# Reading a nanobody interface on a NIPSNAP domain protein

The surface this nanobody covers spans helices, strands and nearby loops of a bacterial NIPSNAP domain-containing protein, mixing charged side chains with hydrophobic ones. All structures and binding outcomes here come from computation, not measurement.

Target sequence: MAKEYQLRMYDVAEGKMDDFLAIFPAVVEARRSVGFDVVGVWTIPEENKFVWIVSTEAPGGIDALADAYHASPLRAAIHPEPASFLDKIETVSMQAVAF

Starting nanobody: QVQLVESGGGLVQAGGSLRLSCAASGRSLENYVVGWFRQAPGKEREIVGAIKVIIGETYYADSVRGRVTISRDYAQNTVYLQMNSLKPEDTAVYYCAAGEFNRKADVPDESTYKYWGQGTQVTVSS

A model of the two together, with the target as the first chain:
Amino acid sequence: MAKEYQLRMYDVAEGKMDDFLAIFPAVVEARRSVGFDVVGVWTIPEENKFVWIVSTEAPGGIDALADAYHASPLRAAIHPEPASFLDKIETVSMQAVAF
Amino acid sequence: QVQLVESGGGLVQAGGSLRLSCAASGRSLENYVVGWFRQAPGKEREIVGAIKVIIGETYYADSVRGRVTISRDYAQNTVYLQMNSLKPEDTAVYYCAAGEFNRKADVPDESTYKYWGQGTQVTVSS
């Protein structure tokens, strides 16, 4: 059972990083409730970017859990909409490298 | 890569309704802008409407405003185009298309969309 990883890279809207950071703990709670692990969370302040890595061992992988997350009650309760603070979202699947 | 398949097209009488489906596979649509376009014979392809899936924000072209609704279904990884009060001029091939979420994207511009379905025919008879 291979662990799947996803890098999530956000361009945060001008002046909205504090607002986004304030709501982000609720996002983490909702993600965990459907089976995501949160591997790490960072900002890149000079670029006004927010970056985080999630993972899962769940059958259907990251995309199935993303759909479950958006259908979940905890996600529905998050206000304002977290993506309203973002200009751009990019996600990339990653493979772990053993060493 | 996301793959898109349209369905729900067909023949309908003027004044009728149809719901088109854009089913996605390969990737969740959560972080995509999904647009519906149409192309009538002899005309350029044009935007019908779009949804920025994650925020639920919709756009509708003036020619269809008030007659169409775009919605999303995360569980089915599908975006719908509900069309009501159909007119013969709505006859076209309808395409769904997807591009990565960008809040400032130029939604009517086809270059916003990287992935395209094969299209589904809608024919409205008078």

Residues are numbered sequentially along each chain, without an antibody numbering scheme. Substitutions are always in the binder. Each mutant is built on and compared with the baseline, the best design so far.

## 1. N31D

In CDR1, N31 rests against target I89. How does N31D change predicted affinity?

Prediction: It rises, and this mutant becomes the baseline. D31 keeps the I89 contact and adds a salt bridge to target R8. Aspartate is about the size of asparagine, so the gain probably comes from placing a negative charge beside that arginine.

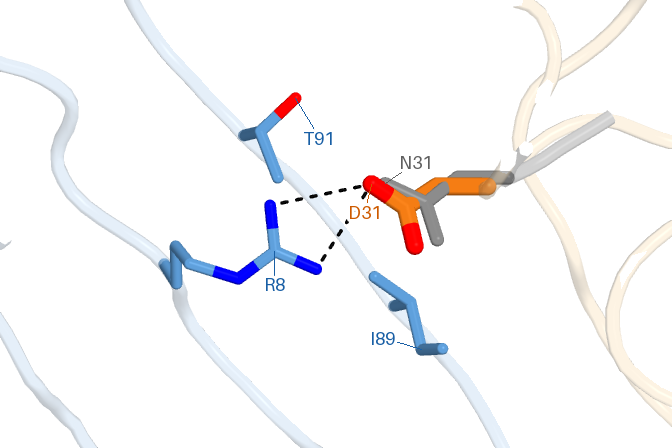
N31D with target R8, I89 and T91, showing the old side chain in gray, the new one in orange and target residues in blue. Only one of the repeated predictions is pictured each time, with dashes for its possible hydrogen bonds; only those that persist from model to model count as bonds in the text.

## 2. I55L, G99V and S111G

I55 in CDR2 touches target A83, while G99 and S111 in CDR3 make no consistent target contact. Does binding weaken with I55L, G99V and S111G?

Prediction: No, it strengthens, and all three substitutions carry forward. L55 still touches A83, and V99 and G111 remain out of contact. Binder R103 gains hydrogen bonds to the backbone of target A83 and S84, and binder F101 reaches target D87. CDR3 may be better seated, but no single substitution can be credited.

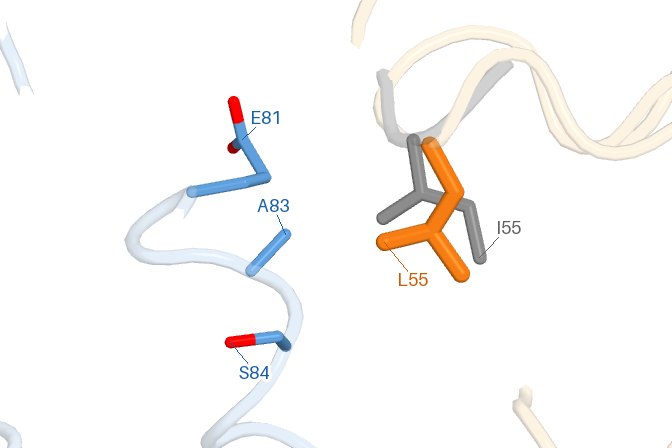
I55L with target E81, A83 and S84.

## 3. R27N and D31K

In CDR1, R27 hydrogen-bonds to target T91, and D31 contacts target R8 and I89. True or false: with R27N and D31K, the mutant binds about as well as the baseline?

Prediction: False; it binds far worse. N27 only grazes target D63, K31 turns to T91, and binder S28 loses its backbone hydrogen bond to D63. Replacing the salt bridge to R8 with a like charge is a plausible cause, though R27N may contribute.

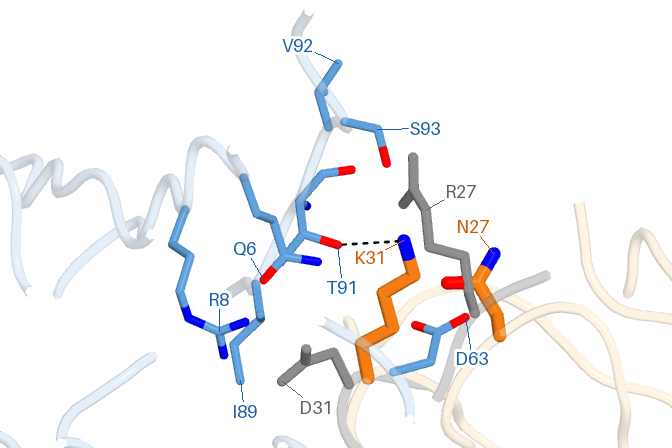
D31K and R27N with target residues including R8, D63, I89 and T91.

## 4. G26M, R27F and S28K

In CDR1, G26 brushes target D63, R27 bonds to target T91, and S28 hydrogen-bonds through its backbone to D63. Is the combination G26M, R27F and S28K affinity-enhancing, affinity-reducing or affinity-neutral?

Prediction: Affinity-reducing. M26 and F27 find no lasting contact. K28 touches D63 and forms a salt bridge with target D67, but binder E30 loses its bridges to target R8 and R31. The new charge pair apparently cannot repay the wider disruption.

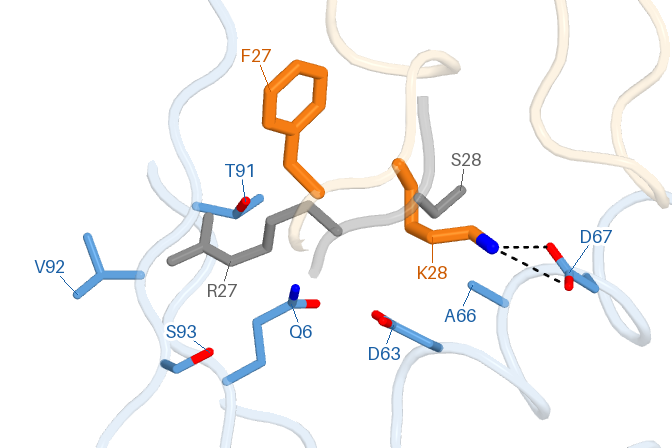
S28K and R27F with target residues including D63, A66, D67 and T91.

## 5. S28A, L55R and N102L

S28 bonds to target D63, L55 lies against target A83, and N102 in CDR3 touches target K88. What happens to predicted affinity with S28A, L55R and N102L?

Prediction: It falls sharply. A28 retains the D63 bond and L102 still touches K88, but R55 leaves A83 for target E81. Binder F101 loses target D87, and binder R103 loses its bond to the A83 backbone. A loosened CDR3 may explain the fall, without identifying which substitution is responsible.

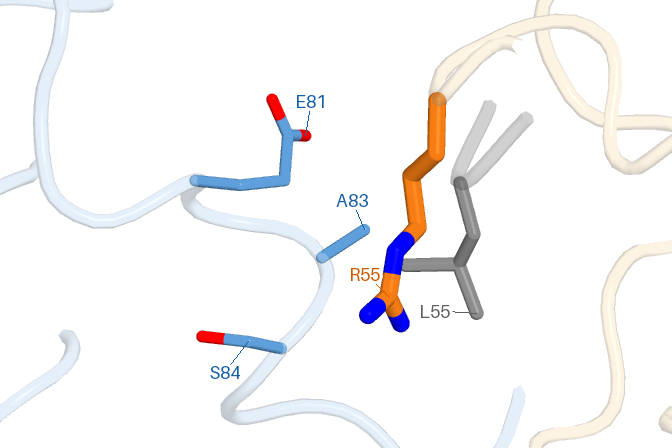
L55R with target E81, A83 and S84.

## 6. I54N and E100L

I54 in CDR2 contacts target H70 and A83, while E100 in CDR3 just reaches target I89. Does binding go down with I54N and E100L?

Prediction: No, it goes up, and both substitutions join the baseline. N54 keeps only A83, and L100 skims target I89, E90 and T91. Binder S28 settles against target D63, and binder L55 reaches target S84. Removing a negative charge near E90 may help, but neither substitution is tested alone.

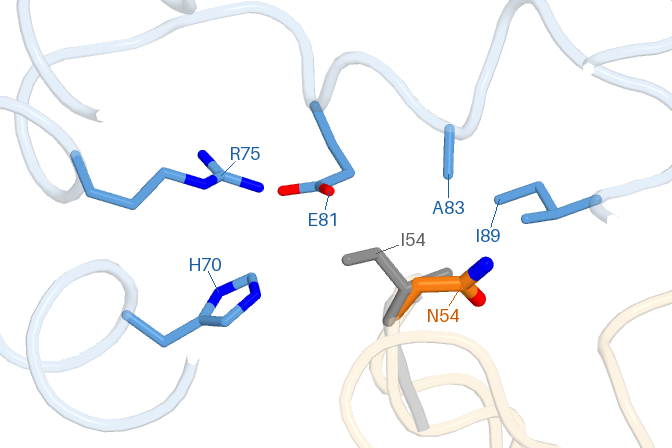
I54N with target residues including H70, E81 and A83.

## 7. S28R and L100M

S28 now hydrogen-bonds to target D63 and D67, and L100 lightly touches target I89, E90 and T91. True or false: S28R with L100M leaves binding about equal?

Prediction: False; binding is much weaker. M100 sits more firmly on those strand residues. R28 touches target A66 and forms a salt bridge with D67, but lets go of D63. Binder E30 loses its bridges to target R8 and R31, and binder R27 loses its T91 bond. As with lysine, a long side chain at 28 seems to displace CDR1.

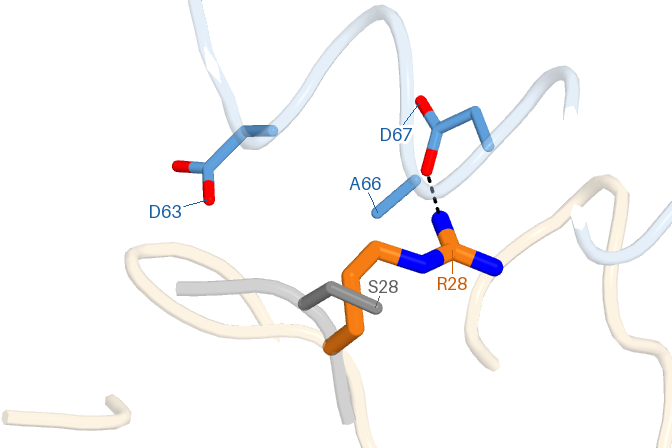
S28R with target D63, A66 and D67.

## 8. L55I and V99I

L55 contacts target A83 and S84, while V99 has no regular target partner. Do L55I and V99I together enhance affinity, reduce it or leave it unchanged?

Prediction: They reduce it, so the baseline stands. I55 retains A83 but loses S84, and I99 stays out of contact. Isoleucine branches closer to the backbone than leucine and may fit this helix less well, although an indirect effect of V99I remains possible.

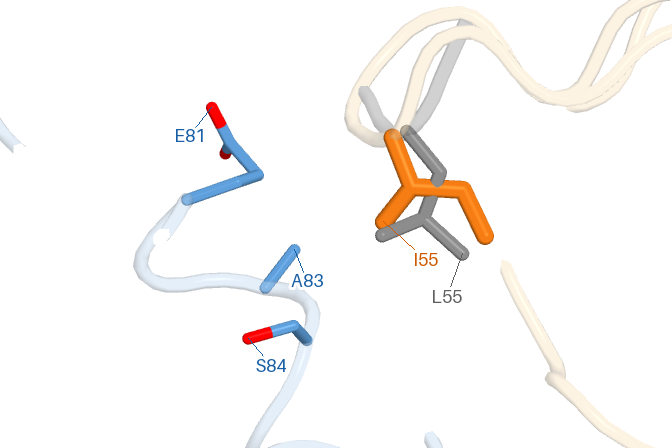
L55I with target E81, A83 and S84.

## 9. L55F

L55 sits against target A83 and S84. How does predicted affinity respond to L55F alone?

Prediction: It falls. F55 keeps both contacts and adds target E81, but neighbouring binder N54 loses A83. The ring may crowd CDR2, suggesting that shape matters here more than added hydrophobic bulk.

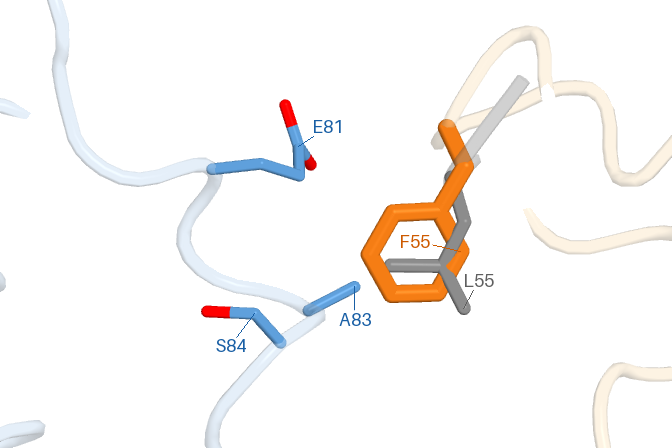
L55F with target E81, A83 and S84.

## 10. N54Q

N54 touches target A83. Does N54Q weaken binding?

Prediction: No, it stays about level, and the baseline keeps N54. The longer Q54 contacts target H70 instead of A83. One modest contact appears to replace another, so either amide can serve.

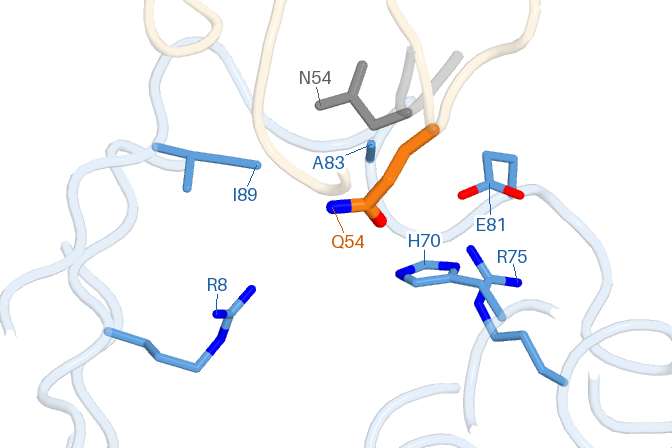
N54Q with target residues including H70, E81 and A83.

## 11. S28G and N102Q

S28 bonds to target D63 and D67, and N102 leans on target K88. True or false: with S28G and N102Q, the mutant and baseline bind about equally?

Prediction: False; the mutant binds far worse. Q102 preserves the K88 contact, and binder R27 gains a hydrogen bond to target S93, but G28 has no stable contact. Losing serine's hydroxyl and making the loop more flexible probably costs CDR1 its hold, though N102Q is not cleared.

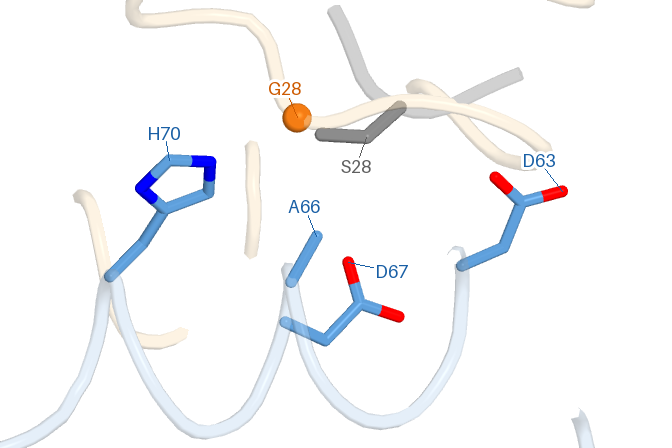
S28G with target D63, A66, D67 and H70.

## 12. S28Q

S28 nestles against target D63 while bonding to it and to target D67. Is S28Q alone affinity-enhancing, affinity-reducing or affinity-neutral?

Prediction: Affinity-reducing. Q28 still bonds to D67, but trades D63 for target A66 and H70. Binder R27 switches from target T91 to S93. Binder E30 abandons target R8 and R31 for R75, ending up near the like charge of target E81. One larger side chain appears enough to shift the loop.

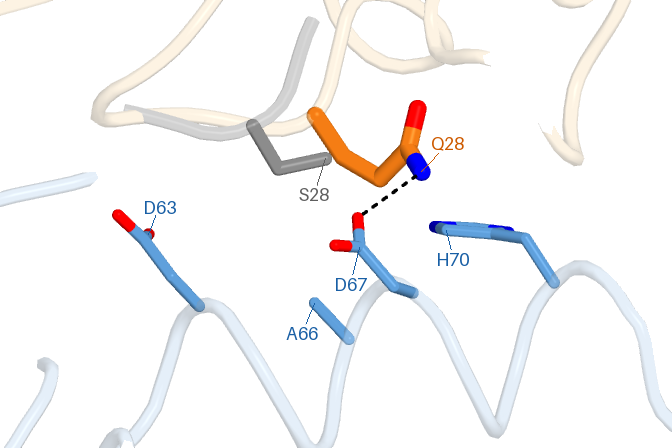
S28Q with target D63, A66, D67 and H70.

## 13. L100Q

L100 makes only glancing contact with target I89, E90 and T91. What does L100Q do to predicted affinity?

Prediction: It holds roughly steady, and L100 stays in the baseline. Q100 lies against E90 and hydrogen-bonds to T91, including its backbone. These bonds may merely replace those the amide would make with water. The position evidently need not be hydrophobic.

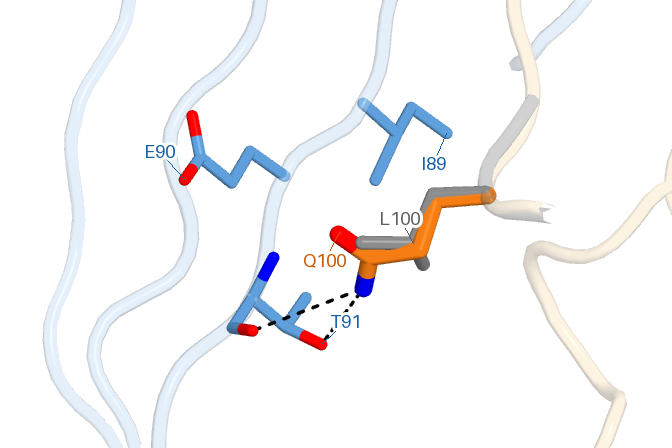
L100Q with target I89, E90 and T91.

## 14. S28D

The hydrogen-bond partners of S28 are target D63 and D67. Does binding decline with S28D?

Prediction: Yes, it declines. D28 leaves both aspartates, touching target A66 and hydrogen-bonding to target H70. Binder R27 and E30 change partners just as they do with S28Q. Charge repulsion may contribute, but the similar shift with neutral glutamine points to a shared problem of fit.

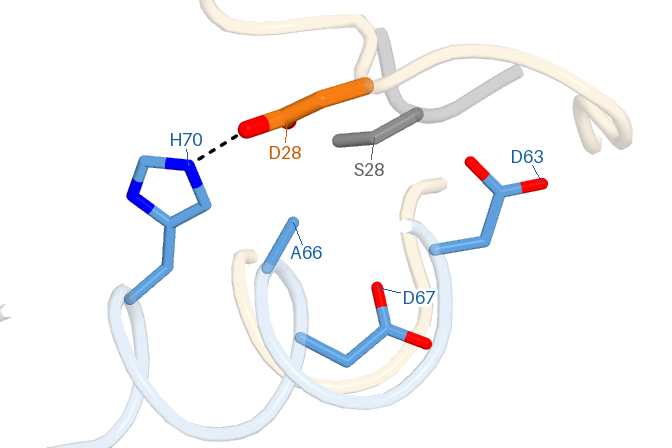
S28D with target D63, A66, D67 and H70.

## 15. L55E, N102D and R103Y

L55 contacts target A83 and S84, and N102 touches target K88. R103 in CDR3 bonds to the backbone of target A83, S84, L86 and D87 and forms a salt bridge with D87. True or false: L55E, N102D and R103Y together leave binding about the same?

Prediction: False; binding is far worse, with no reliable bound structure from which to read contacts. Tyrosine cannot reproduce arginine's network, and the added acids may be repelled by target E81 and D87. Their separate effects are unknown.

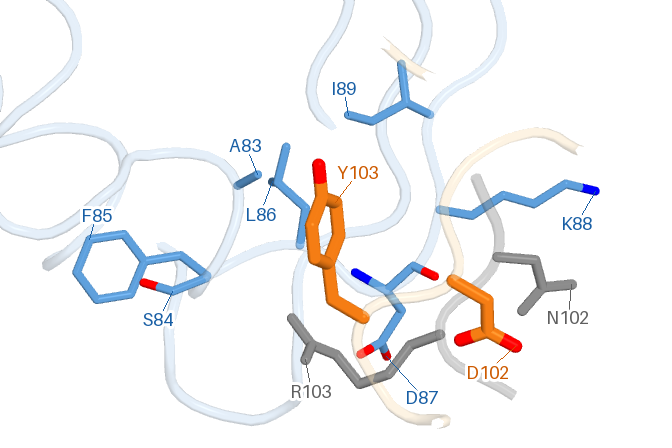
R103Y and N102D with the target stretch from A83 to I89.

## 16. L55I, L100R and G111S

L55 rests on target A83 and S84, L100 grazes target I89 through T91, and G111 makes no sustained contact. Would you class L55I, L100R and G111S together as enhancing, reducing or neutral for affinity?

Prediction: Strongly affinity-reducing. The modelled placement of the binder is too uncertain for contacts to explain the loss. Two substitutions restore starting residues and the third adds a long, charged side chain, so none can be singled out.

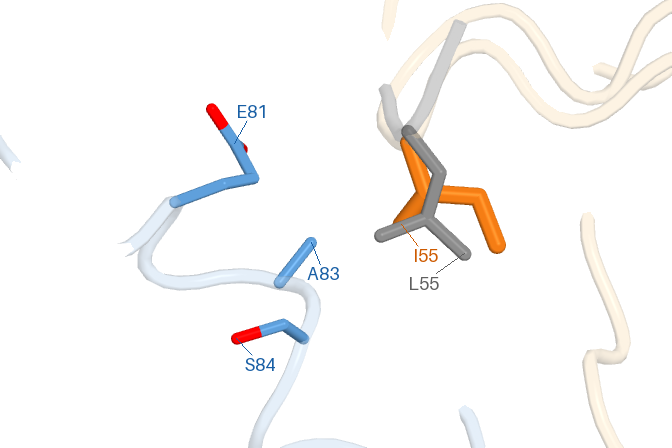
L55I with target E81, A83 and S84.

## 17. N54F and F101Y

N54 touches target A83. F101 in CDR3 lies along target L86, D87, K88 and I89, sharing a backbone hydrogen bond with I89. How does predicted affinity change with N54F and F101Y?

Prediction: It drops steeply. F54 contacts A83 and I89, while Y101 largely keeps its place and hydrogen-bonds to the L86 backbone. Binder L55 shifts from target S84 to E81. Crowding or a partly buried hydroxyl could be costly, but the contacts do not clearly account for so large a loss.

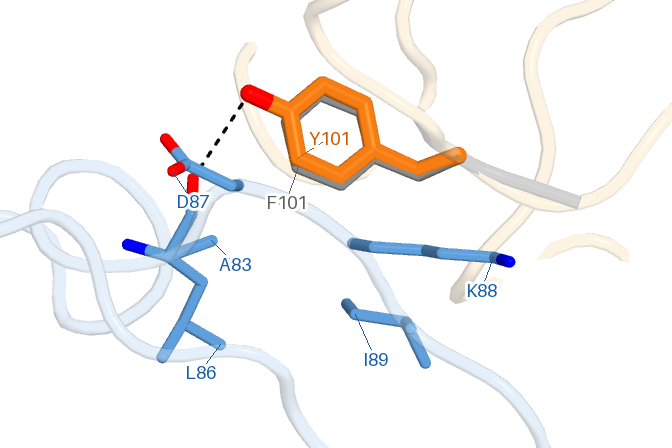
F101Y with target A83, L86, D87, K88 and I89.

## What this target wants

The best design is mutant 6, carrying N31D, I54N, I55L, G99V, E100L and S111G. Its modelled interface is confident, and it is predicted to bind far better than the starting nanobody.

Final sequence: QVQLVESGGGLVQAGGSLRLSCAASGRSLEDYVVGWFRQAPGKEREIVGAIKVNLGETYYADSVRGRVTISRDYAQNTVYLQMNSLKPEDTAVYYCAAVLFNRKADVPDEGTYKYWGQGTQVTVSS

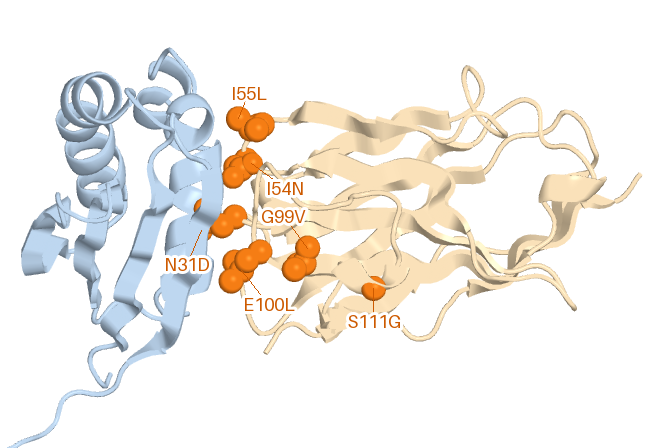
The final complex, with the target in pale blue, the binder in pale orange and side chains that differ from the start as orange spheres.

In CDR1, the predictions favor serine at 28, small and able to hydrogen-bond beside target D63 and D67. They favor acids at 30 and 31, with E30 bridging to target R8 and R31 and D31 to R8. Binder R27 adds a bond to target T91.

In CDR2, they favor leucine at 55 against target A83 and S84, with asparagine or glutamine at 54. In CDR3, F101 covers target L86 through I89, N102 touches K88, and R103 ties together D87 and the neighbouring backbone. These three are changed only in combinations, so the case for keeping them rests partly on their contacts. Position 100 accepts uncharged leucine or glutamine.

The predictions argue against larger or acidic residues at 28, a ring at 55 and, less certainly, a positive charge at 31. Above all, they disfavor gaining a local contact at the expense of the bonds its neighbours already make.